# Reading an Interface One Swap at a Time: A Four-Helix Minibinder on an ATP-Binding Protein

## The target and its site

The target was an ATP-binding protein from Solirubrobacterales, possibly a single domain of a longer chain. Its sequence contains a Walker A motif, the glycine-rich loop that typically holds the phosphates of a nucleotide.

Target sequence: MLDPDFDCPNGCDANGFLFDEVTRQAYPCSCREERLRRRAHGDMEASVGRYAPPRFQDLDWSSLPLSGIAERHTAAATHVRRFAERVGDNVRQGRGLWLLGNKGTGKTTLAYYVAQQARAAGLSVLTRNTTDLLNELRDSYKPDAQPTTRQIIDAVTHVELLHLEDVSVPRPNDWVLEQLYTIVNRRYEHNKAIVFTSDTPFGQALKPDALADHIGERTYSRLMQMVGDPILMTGQDYRLTVGA

The binder was a minibinder of 94 residues, built from helices joined by short loops.

Starting binder sequence: SKLEELKEKLIEKEAKLIVKMLKKSGAEPMSEEEAKKIIREKIKDKEKILENVNNLIDLVQYGIPGIMSDDEIEDLIRLLIEMKYNIIDELKKQ

Computed backbone of the complex, before any changes:
Amino acid sequence: MLDPDFDCPNGCDANGFLFDEVTRQAYPCSCREERLRRRAHGDMEASVGRYAPPRFQDLDWSSLPLSGIAERHTAAATHVRRFAERVGDNVRQGRGLWLLGNKGTGKTTLAYYVAQQARAAGLSVLTRNTTDLLNELRDSYKPDAQPTTRQIIDAVTHVELLHLEDVSVPRPNDWVLEQLYTIVNRRYEHNKAIVFTSDTPFGQALKPDALADHIGERTYSRLMQMVGDPILMTGQDYRLTVGA
Amino acid sequence: SKLEELKEKLIEKEAKLIVKMLKKSGAEPMSEEEAKKIIREKIKDKEKILENVNNLIDLVQYGIPGIMSDDEIEDLIRLLIEMKYNIIDELKKQ
């Protein structure tokens, strides 16, 4: 249903339609386009405060893991730190970050740090693994599903900061490509910020534009307009090198 | 009764849409008969019929990019709203 608080002068229903009692036919109200653009938001607000997993809570630059990431990836850490220092302004302007690199380089930790700072600044934040989000959408199609498809889409569209882990979807079908485009394009149009991570498989060269094969060219183009060049994080998995 | 006829039309339409959406999204499949069974139980109470129609309209609006064209979505929403008003009229007769 569209925004229930929208005051339509024609008296259309909650879906933006008028109904002719004589013909028993529905037809779109002239306000329907505007109501679709204003779609209700916020029913998922309780879930947008979802906390980081314990491994990524209370992140601080003076302690591990951030202090170790700052040593190994100083430029990336500096960039993220500067972004987070102005997180309110950055998020309000629809700016975001793309962290690209190998598993275990600290991309996820840095992304969670930005989310932590955004929450501390009073911003609404939604964090999702991309595959899990797509599965939530699939599950919402089942009869009696909670949360509803509307609730999920409204949350990912309107949350002030969307944090997506692992946006590189293997072998995407048309549905996957369309959902990713819908989410990213709506955020682009509403000037809503996104922070996301993507992996390069271990031992392979970084190819930022290879992401387009996994999310679609139009989605990639929109993301690049929102975040610009990726923050590159390459190197050996820190967790595997401890004690060596 | 006429209400029961409208309910069965709604169940049939919803079940077919759900099966199509699950298939195209790559979700675990559900048979049309399985979906109908769940929907019939969901709308067994009269109070739940309109709630179900409204939820189905929301599903069509928010859940089917990449499954149906924009024109097909608009036509389906219009049909569902017409069914909704027919159901409202029959419920008033109760």
């Amino acid at each position: 249903m569209l925004d229930p608080d929208f005051d339509c002068p024609n008296g259309c229903d909650a879906n933006g339609f008028l109904f002719d009692e004589v013909t028993r036919q529905a037809y779109p109200c002239s306000c329907r386009e505007e109501r679709l653009r204003r779609r209700a938001h916020g029913d998922m607000e309780a879930s947008v405060g979802r906390y980081a997993p314990p491994r990524f809570q209370d992140l601080d630059w003076s302690s591990l893991p951030l202090s170790g990431i700052a040593e190994r990836h100083t430029a990336a850490a500096t960039h993220v730190r500067r972004f987070a220092e102005r997180v309110g302004d950055n998020v309000r302007q629809g700016r975001g970050l793309w962290l690209l690199g190998n598993k275990g380089t600290g991309k996820t930790t840095l992304a969670y740090y930005v989310a932590q700072q955004a929450r501390a600044a009073g911003l609404s934040v939604l964090t999702r693994n991309t595959t899990d989000l797509l599965n939530e959408l699939r599950d919402s199609y089942k009869p009696d599903a909670q949360p509803t498809t509307r609730q999920i889409i409204d949350a990912v569209t309107h949350v002030e900061l969307l944090h997506l882990e692992d946006v590189s979807v293997p072998r995407p079908n048309d549905w996957v490509l369309e959902q990713l485009y819908t989410i990213v394009n709506r955020r682009y149009e509403h000037n809503k910020a996104i922070v996301f991570t993507s992996d390069t498989p271990f031992g392979q060269a970084l190819k930022p534009d290879a992401l387009a094969d996994h999310i679609g060219e139009r989605t990639y183009s929109r993301l690049m307009q929102m975040v610009g060049d990726p923050i590159l994080m390459t190197g050996q998995d820190y967790r595997l090198t401890v004690g060596a | 009764s006429k209400l029961e006829e409208l309910k069965e039309k709604l169940i049939e339409k919803e079940a077919k849409l759900i099966v199509k959406m699950l298939k195209k999204s790559g979700a675990e499949p559900m048979s049309e008969e399985e979906a109908k069974k769940i929907i019939r139980e969901k709308i067994k109470d009269k109070e739940k019929i309109l709630e179900n129609v409204n939820n189905l309209i929301d599903l069509v609006q928010y859940g089917i990019p990449g499954i149906m064209s924009d024109d097909e979505i608009e036509d389906l929403i219009r049909l569902l709203i017409e069914m909704k008003y027919n159901i409202i009229d029959e419920l008033k007769k109760q």

The labels of better and worse used below rest on scoring the interfaces of predicted structures; nothing here was measured. Whether any of these designs binds in reality is unknown.

The site on the target was mixed in character. Its strands offered an apolar patch, with Phe17, Phe19 and Ala26, next to the charged Arg24. Its helices supplied many positive charges, among them Arg32, Arg39, Arg138 and Arg150, along with the aromatic rings of Tyr141 and Trp175. Loops at the edge added Met1, Asp13, Asn15 and Pro143.

In the starting model, the binder's helix 1 and the loop after it faced the target's Arg138, Tyr141, Pro143 and Trp175. Helix 3 ran past Met1, Asn15, Tyr141 and several arginines, and helix 4 lay over the strands. Each round below changed one or two binder residues in the best design so far, called the reference. A useful exercise is to guess each outcome from the chemistry before reading on.

## Helix 3 and the loop that follows it

Round 1 made two swaps, N54E + I67V. The binder's Asn54, on helix 3, rested against the target's Met1. Ile67, in the loop between helices 3 and 4, lay against the target's Trp175. The first swap brought in a negative charge, and the second trimmed an apolar side chain.

The double variant ranked higher than the starting design, and both swaps were carried forward. Glu54 still touched Met1, while Val67 made only slight contact with Trp175. Elsewhere, the binder's Lys84 formed a salt bridge with the target's Asp13, and the binder's Arg78 lost its contacts with Ala26. The new salt bridge may have contributed, but this round could not divide the credit between the two swaps.

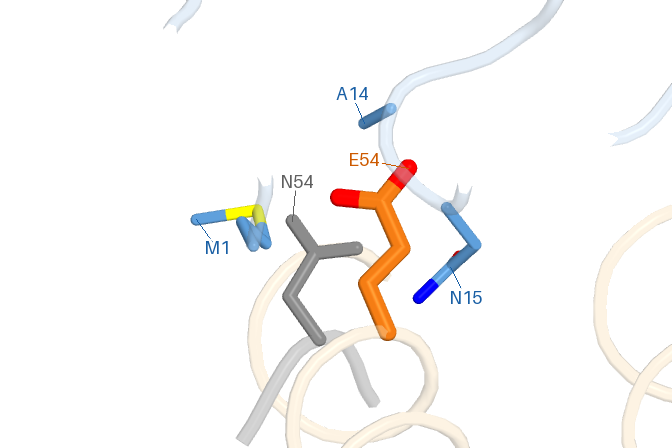
Close-up of N54E, with the old side chain in gray, the new one in orange and the target's Met1, Ala14 and Asn15 in blue. These views use one predicted model apiece and draw its polar contacts as dashes; the discussion ignores those that don't recur across predictions.

## Helix 1 and its partners across the interface

Round 2 tried L22F + P65W. The binder's Leu22, on helix 1, made light contact with the target's Arg138, Tyr141 and Lys142. Pro65, in the loop after helix 3, touched the target's Thr182, and its backbone hydrogen-bonded to Gln179. Both swaps installed a larger, aromatic side chain.

Predicted affinity fell, and the reference stayed as it was. This was not for want of contact: Phe22 lay against Tyr141 and Lys142, while Trp65 reached Ile153, Gln179, Thr182 and Arg186 and kept the backbone hydrogen bond. The contacts therefore do not explain the drop, and the round did not show which swap was responsible.

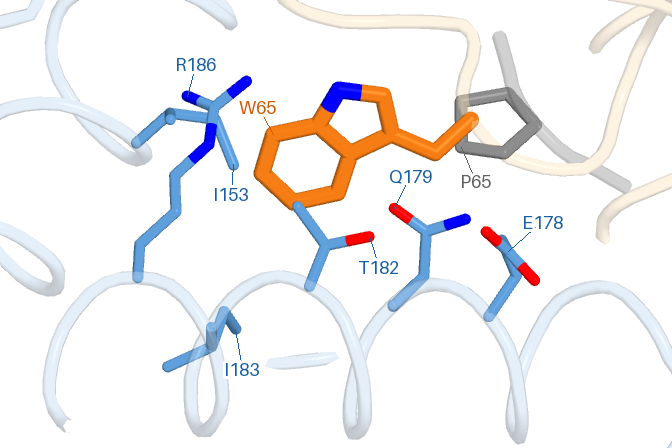
Close-up of P65W, with the target's Ile153, Glu178, Gln179, Thr182, Ile183 and Arg186.

Round 3 paired M21S + E54G. The binder's Met21, on helix 1, covered part of the target's Tyr141, and Glu54 was the residue brought in by round 1, resting against Met1. Serine is short and polar, and glycine has no side chain at all.

The modelled interface deteriorated sharply, so neither swap was kept. Ser21 still touched Tyr141, but Gly54 had no lasting contact with the target, and the binder's Gln61 lost its hydrogen bond to Arg32. Asp58 did gain a salt bridge with the target's Arg39. The likeliest reading is that too much side chain was removed, though the two losses cannot be weighed separately.

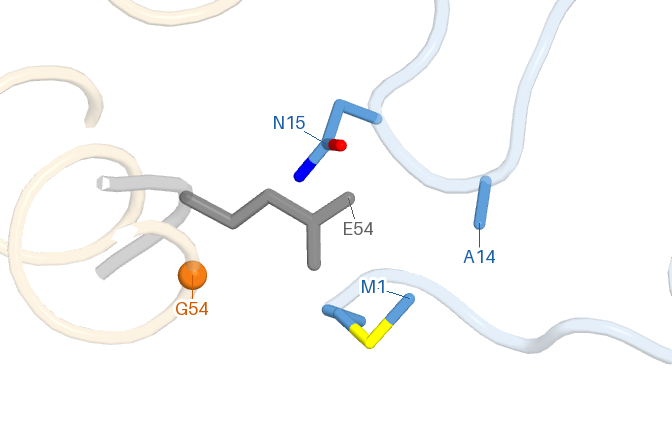
Close-up of E54G, with the target's Met1, Ala14 and Asn15.

## The loops at either end of the site

Round 4 changed one residue, A27W, in the loop after helix 1. The binder's Ala27 was a small residue sitting against the target's Arg138, and tryptophan is the largest side chain available.

This swap was expected to hurt binding, and Ala27 stayed. Yet Trp27 had more to hold on to than alanine did: it touched the target's Asn135, Arg138 and Asp139 and hydrogen-bonded to Asp139. The listed contacts do not account for the loss; one possibility is that a side chain this large had a cost elsewhere in the fit.

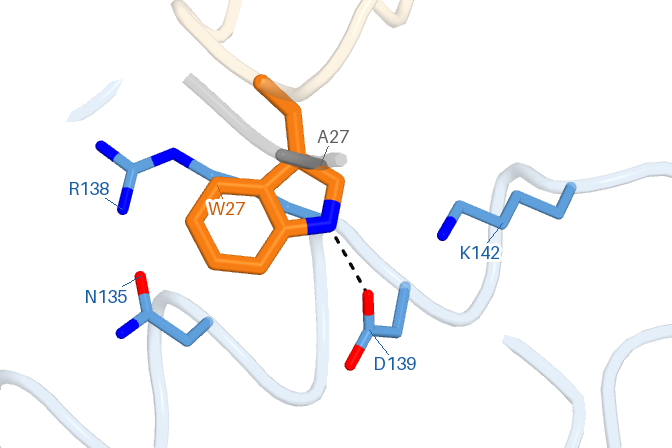
Close-up of A27W, with the target's Asn135, Arg138, Asp139 and Lys142.

Round 5 moved to the other loop with G66R. The binder's Gly66 only grazed the target's Trp175, Glu178 and Gln179. Arginine offered a long, positively charged side chain close to an acidic residue.

The variant ranked lower than the reference and was set aside. Arg66 did form the salt bridge with Glu178 that its charge would suggest, and its backbone hydrogen-bonded to the same residue. Its neighbour Pro65, however, lost both its backbone hydrogen bond to Gln179 and its contact with Thr182. Perhaps the new charge pair did not repay what was given up next door.

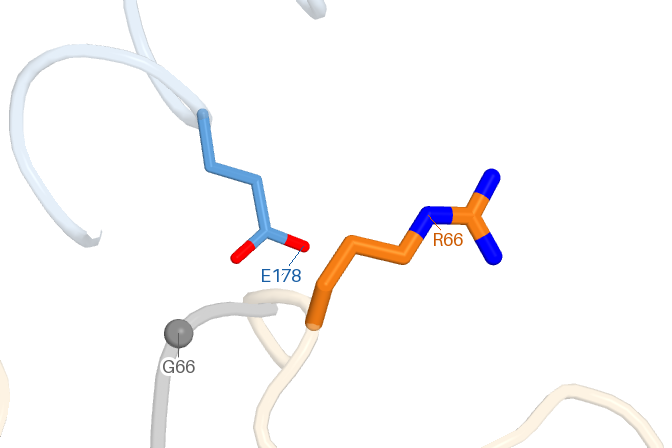
Close-up of G66R, with the target's Glu178.

## The end of helix 1, and the arginine at position 32

Round 6 tested K24P, near the end of helix 1. The binder's Lys24 made only passing contact with the target's Asn173 and Trp175. Proline replaced a long, charged side chain with a compact ring that also restricts the backbone.

Predicted affinity fell by a large margin, and Lys24 was retained. Pro24 gained a backbone hydrogen bond to Asn173, and other new contacts appeared across the interface, although the binder's Tyr85 lost its hydrogen bond to Asp13. Since contacts at position 24 did not shrink, the cause may lie in the binder itself, because proline generally suits the body of a helix poorly.

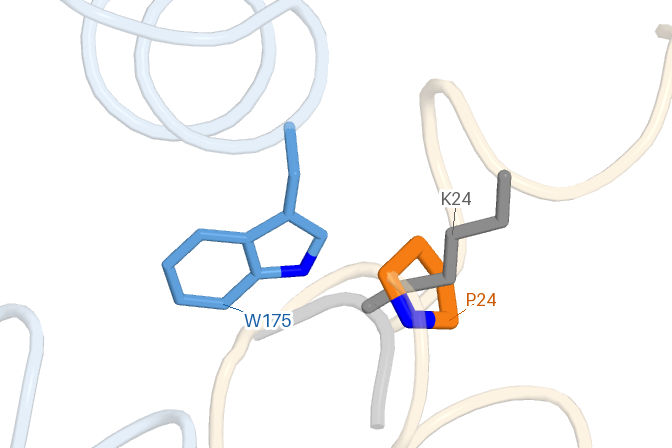
Close-up of K24P, with the target's Trp175.

Round 7 made the swap Q61E on helix 3. The binder's Gln61 hydrogen-bonded to the target's Arg32. Glutamate has nearly the same size and shape, but carries a negative charge.

The modelled interface improved, and Glu61 joined the reference. The hydrogen bond to Arg32 became a salt bridge, and the binder's Asp58 gained one with Arg39. In exchange, Asp58 no longer rested against Arg150, and Gly63 lost its backbone hydrogen bond to Tyr141. The probable reason is simple: a negative charge suits an arginine better than a neutral amide does.

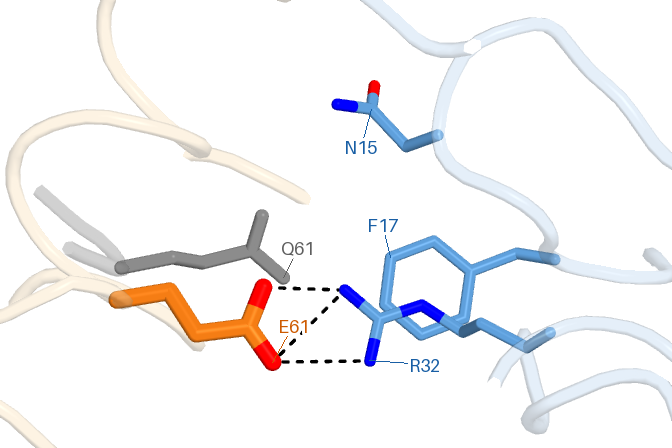
Close-up of Q61E, with the target's Asn15, Phe17 and Arg32.

Round 8 combined S25D + E61H. The binder's Ser25, late in helix 1, sat among the target's Arg138, Tyr141 and Trp175, and its backbone hydrogen-bonded to Arg138. Glu61 held the salt bridge with Arg32 described in the previous round. One swap added a negative charge, and the other removed one.

The pair ranked far lower, and the reference was unchanged. The model did not place the variant reliably enough for any new contacts to be read. Histidine gives up the full negative charge facing Arg32, which may have mattered, but the share due to Asp25 remains unknown.

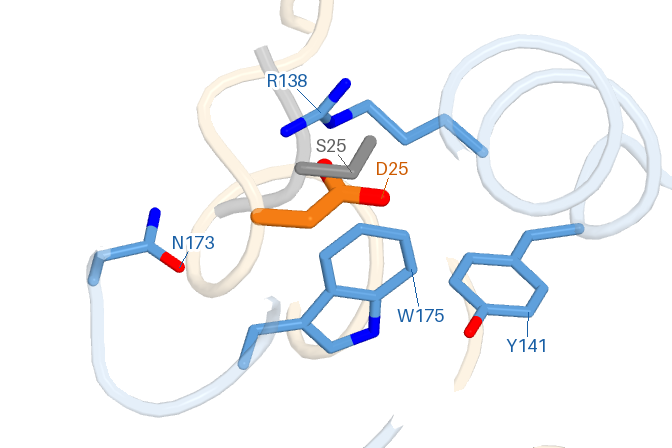
Close-up of S25D, with the target's Arg138, Tyr141, Asn173 and Trp175.

## Helix 4 over the strands

Round 9 swapped two residues on helix 4, E82Q + Y85Q. In the reference, the binder's Glu82 had no lasting contact with the target. Tyr85 lay against the target's Phe19 and hydrogen-bonded to Asp13. Both positions became glutamine, which is polar and uncharged.

The double swap was expected to help, and both glutamines were carried forward. Gln82 still had no lasting contact, and Gln85 kept Phe19 but lost Asp13. The gains were on helix 3, where Tyr62 hydrogen-bonded to the target's Arg39 and the backbone of Gly63 recovered its bond to Tyr141. Nothing at the swapped positions explains the improvement, and the two changes were not separated.

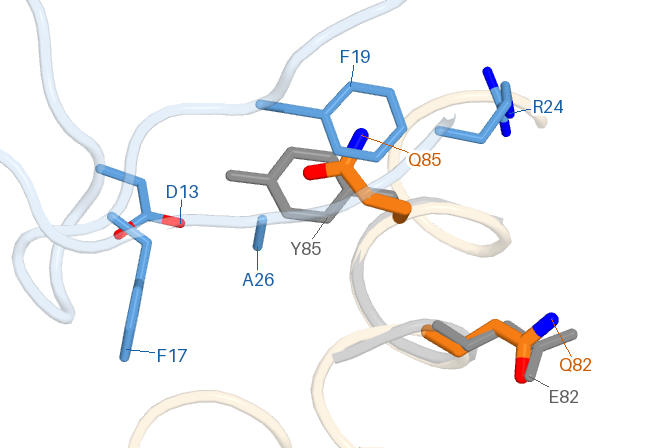
Close-up of E82Q + Y85Q, with the target's Asp13, Phe17, Phe19, Arg24 and Ala26.

Round 10 returned to the loop before helix 4 with V67I, restoring the residue of the starting design. The binder's Val67 made slight contact with the target's Trp175, and isoleucine is the same kind of side chain, one carbon larger.

Predicted affinity was essentially level, and Val67 was kept. Ile67 settled more fully against Trp175, but the extra contact brought no visible benefit. The two side chains are so alike that this is easy to accept. It also suggests that I67V contributed little in round 1, although the surrounding design had changed since then.

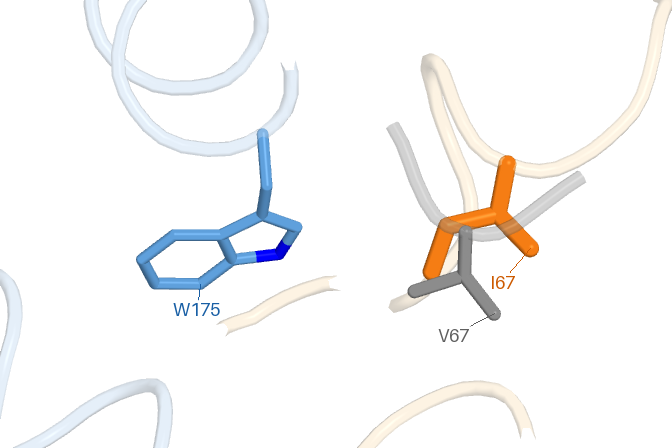
Close-up of V67I, with the target's Trp175.

Round 11 tested I81T in the middle of helix 4. The binder's Ile81 lay against the target's Phe17 and Ala26, in the apolar patch on the strands. Threonine is smaller and carries a hydroxyl group.

The modelled interface deteriorated, and Ile81 stayed. Thr81 had no lasting contact with the target, and the hydrogen bond between the binder's Tyr62 and Arg39 was lost as well. A smaller, more polar side chain is probably a weaker partner for Phe17 and Ala26.

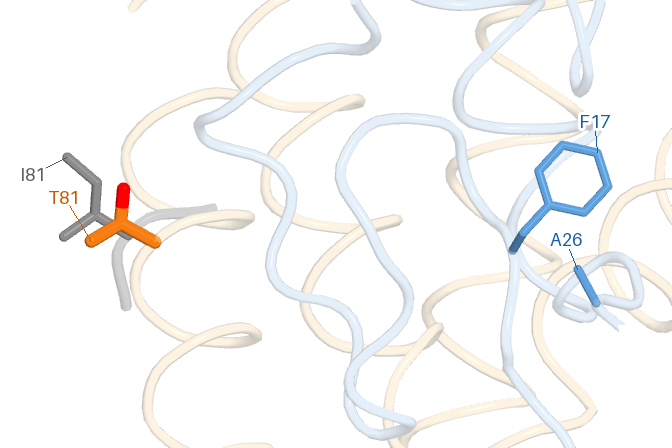
Close-up of I81T, with the target's Phe17 and Ala26.

Round 12 repeated that swap with a companion, I81T + Q85Y. Ile81 began in the same contacts as before, and the binder's Gln85 rested against the target's Phe19. The second swap restored the tyrosine of the starting design.

Again the variant ranked lower, and neither change was adopted. This time Thr81 did touch Phe17 and Ala26, and Tyr85 remained on Phe19. Glu61 gained a salt bridge with Arg39, but Asp58 lost its own, and Glu54 lost its contacts with Asn15. Thr81 touched the patch here and still lost, which fits the idea that it offers less apolar surface than isoleucine. The effect of Tyr85 cannot be isolated.

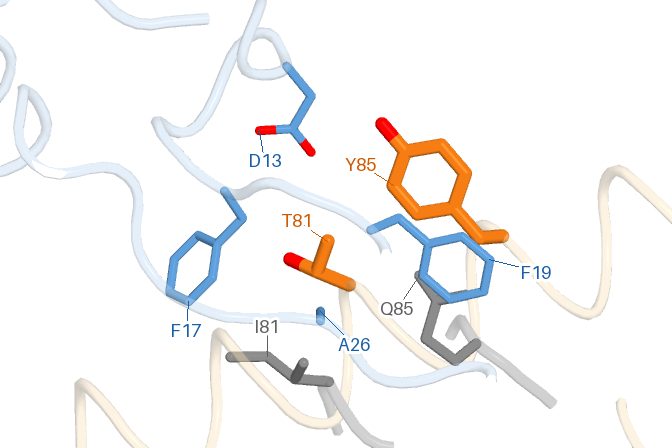
Close-up of I81T + Q85Y, with the target's Asp13, Phe17, Phe19 and Ala26.

## The first loop again, and the length of helix 3

Round 13 went back to the loop after helix 1 with A27L. The binder's Ala27 still sat against the target's Arg138. Leucine is larger than alanine but much smaller than the tryptophan of round 4, and purely apolar.

Predicted affinity dropped steeply, and alanine remained. Leu27 touched Arg138 and Lys142, while Tyr62 lost its hydrogen bond to Arg39 and gained one from its backbone to Arg186. With both larger side chains now ranked below alanine, limited room at this position is a reasonable inference, though the contacts do not prove it.

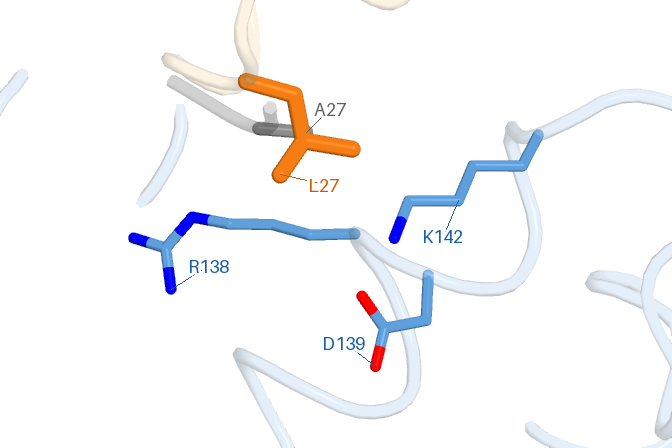
Close-up of A27L, with the target's Arg138, Asp139 and Lys142.

Round 14 made two swaps on helix 3, I57K + G63T. The binder's Ile57 rested against the target's Asn15, and the backbone of Gly63 hydrogen-bonded to Tyr141. Lysine put a positive charge in place of an apolar side chain, and threonine added bulk where there had been none.

The result was a far lower rank, and the reference kept both original residues. No dependable placement emerged, so the new contacts are unknown. A positive charge may be unwelcome on a site this rich in arginine, but the pair was never separated.

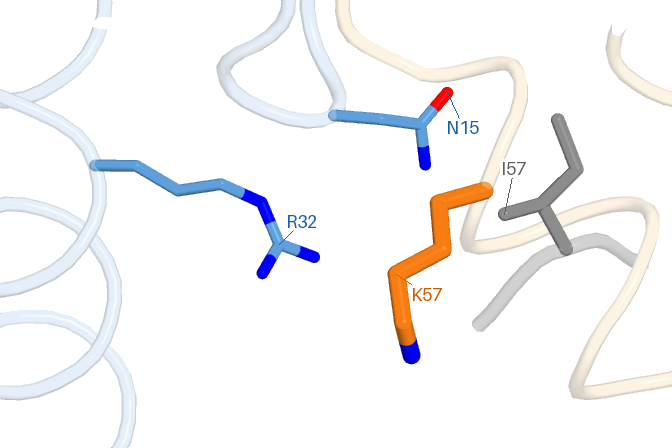
Close-up of I57K, with the variant laid onto the earlier design's pose and the target's Asn15 and Arg32 drawn.

Round 15 shortened a side chain on the same helix with L59V. The binder's Leu59 lay against the target's Thr149. Valine is equally apolar, but one carbon smaller.

This swap was expected to hurt, and Leu59 was kept. Val59 had no lasting contact with the target. The shorter side chain probably could not fill the space that leucine had occupied.

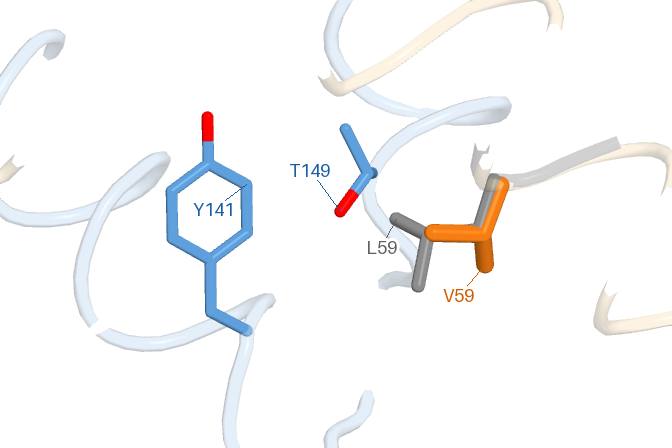
Close-up of L59V, with the target's Tyr141 and Thr149.

Round 16 tried L22M on helix 1. The binder's Leu22 rested against the target's Tyr141. Methionine is also apolar and of similar size, but more flexible.

The ranking hardly moved, and Leu22 was retained. Met22 made only light contact with Tyr141 and Lys142. The binder's Ile39 gained contact with Pro143, while Ala27 and Tyr62 each lost a contact. The close match in size and polarity may explain why so little changed.

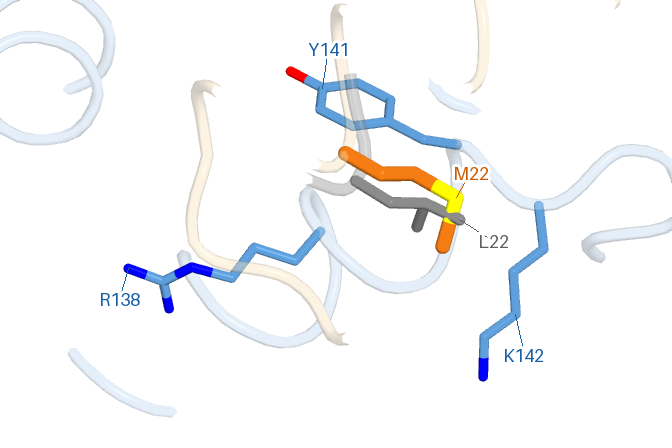
Close-up of L22M, with the target's Arg138, Tyr141 and Lys142.

Round 17 changed I64G, at the end of helix 3. The binder's Ile64 had no lasting contact with the target in the reference. Glycine removed the side chain entirely and left the backbone freer to move.

The variant ranked higher, and Gly64 entered the design. Gly64 itself touched nothing lasting. The binder's Tyr62 gained contact with Thr149, and Ile77 with Phe17, while Leu59 lost Thr149 and Gly63 lost its backbone bond to Tyr141. With contacts both won and lost, the model gives no clear reason for the gain.

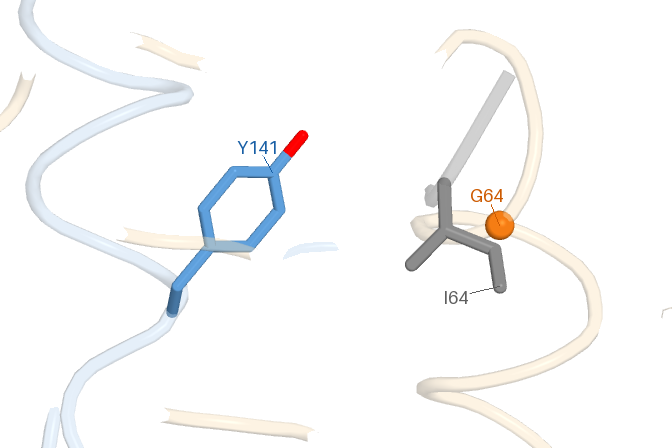
Close-up of I64G, with the target's Tyr141.

The round 17 design was the best overall. It combined N54E, Q61E, I64G, I67V, E82Q and Y85Q, and its predicted affinity was far above that of the starting design.

Final binder sequence: SKLEELKEKLIEKEAKLIVKMLKKSGAEPMSEEEAKKIIREKIKDKEKILENVENLIDLVEYGGPGVMSDDEIEDLIRLLIQMKQNIIDELKKQ

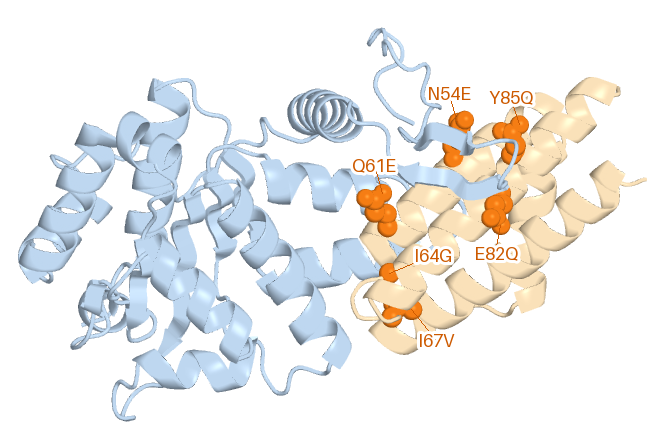
The whole final complex, with the target in pale blue, the binder in pale orange and the side chains that differ from the start shown as orange spheres.

## What this target wants from a binder

The predictions favor a negative charge on helix 3 facing the target's arginines. Glu61 opposite Arg32 was the clearest case, because Q61E was tested alone. Asp58, between Arg39 and Arg150 in the final model, fits the same pattern, though it was never varied. Glu54 appeared in a winning pair and its removal in a losing one, so support for it is good but indirect.

They also favor apolar side chains of the right size. Ile81 suited Phe17 and Ala26 better than threonine did, and Leu59 did better than valine near Thr149. At position 22, leucine and methionine were interchangeable, as were valine and isoleucine at position 67.

Some places called for restraint. Position 27 favored alanine over both leucine and tryptophan, position 66 favored glycine over arginine, and position 24 favored lysine over proline. Position 64 did better with glycine than with isoleucine, for reasons the contacts leave open. Glutamines at 82 and 85 helped as a pair, with their separate shares unknown.

The broader lesson is that added contact was a poor guide by itself. Trp27 and Arg66 each gained partners on the target and still ranked lower. For this site, the predictions favor matching charge and size while leaving the neighbouring contacts undisturbed.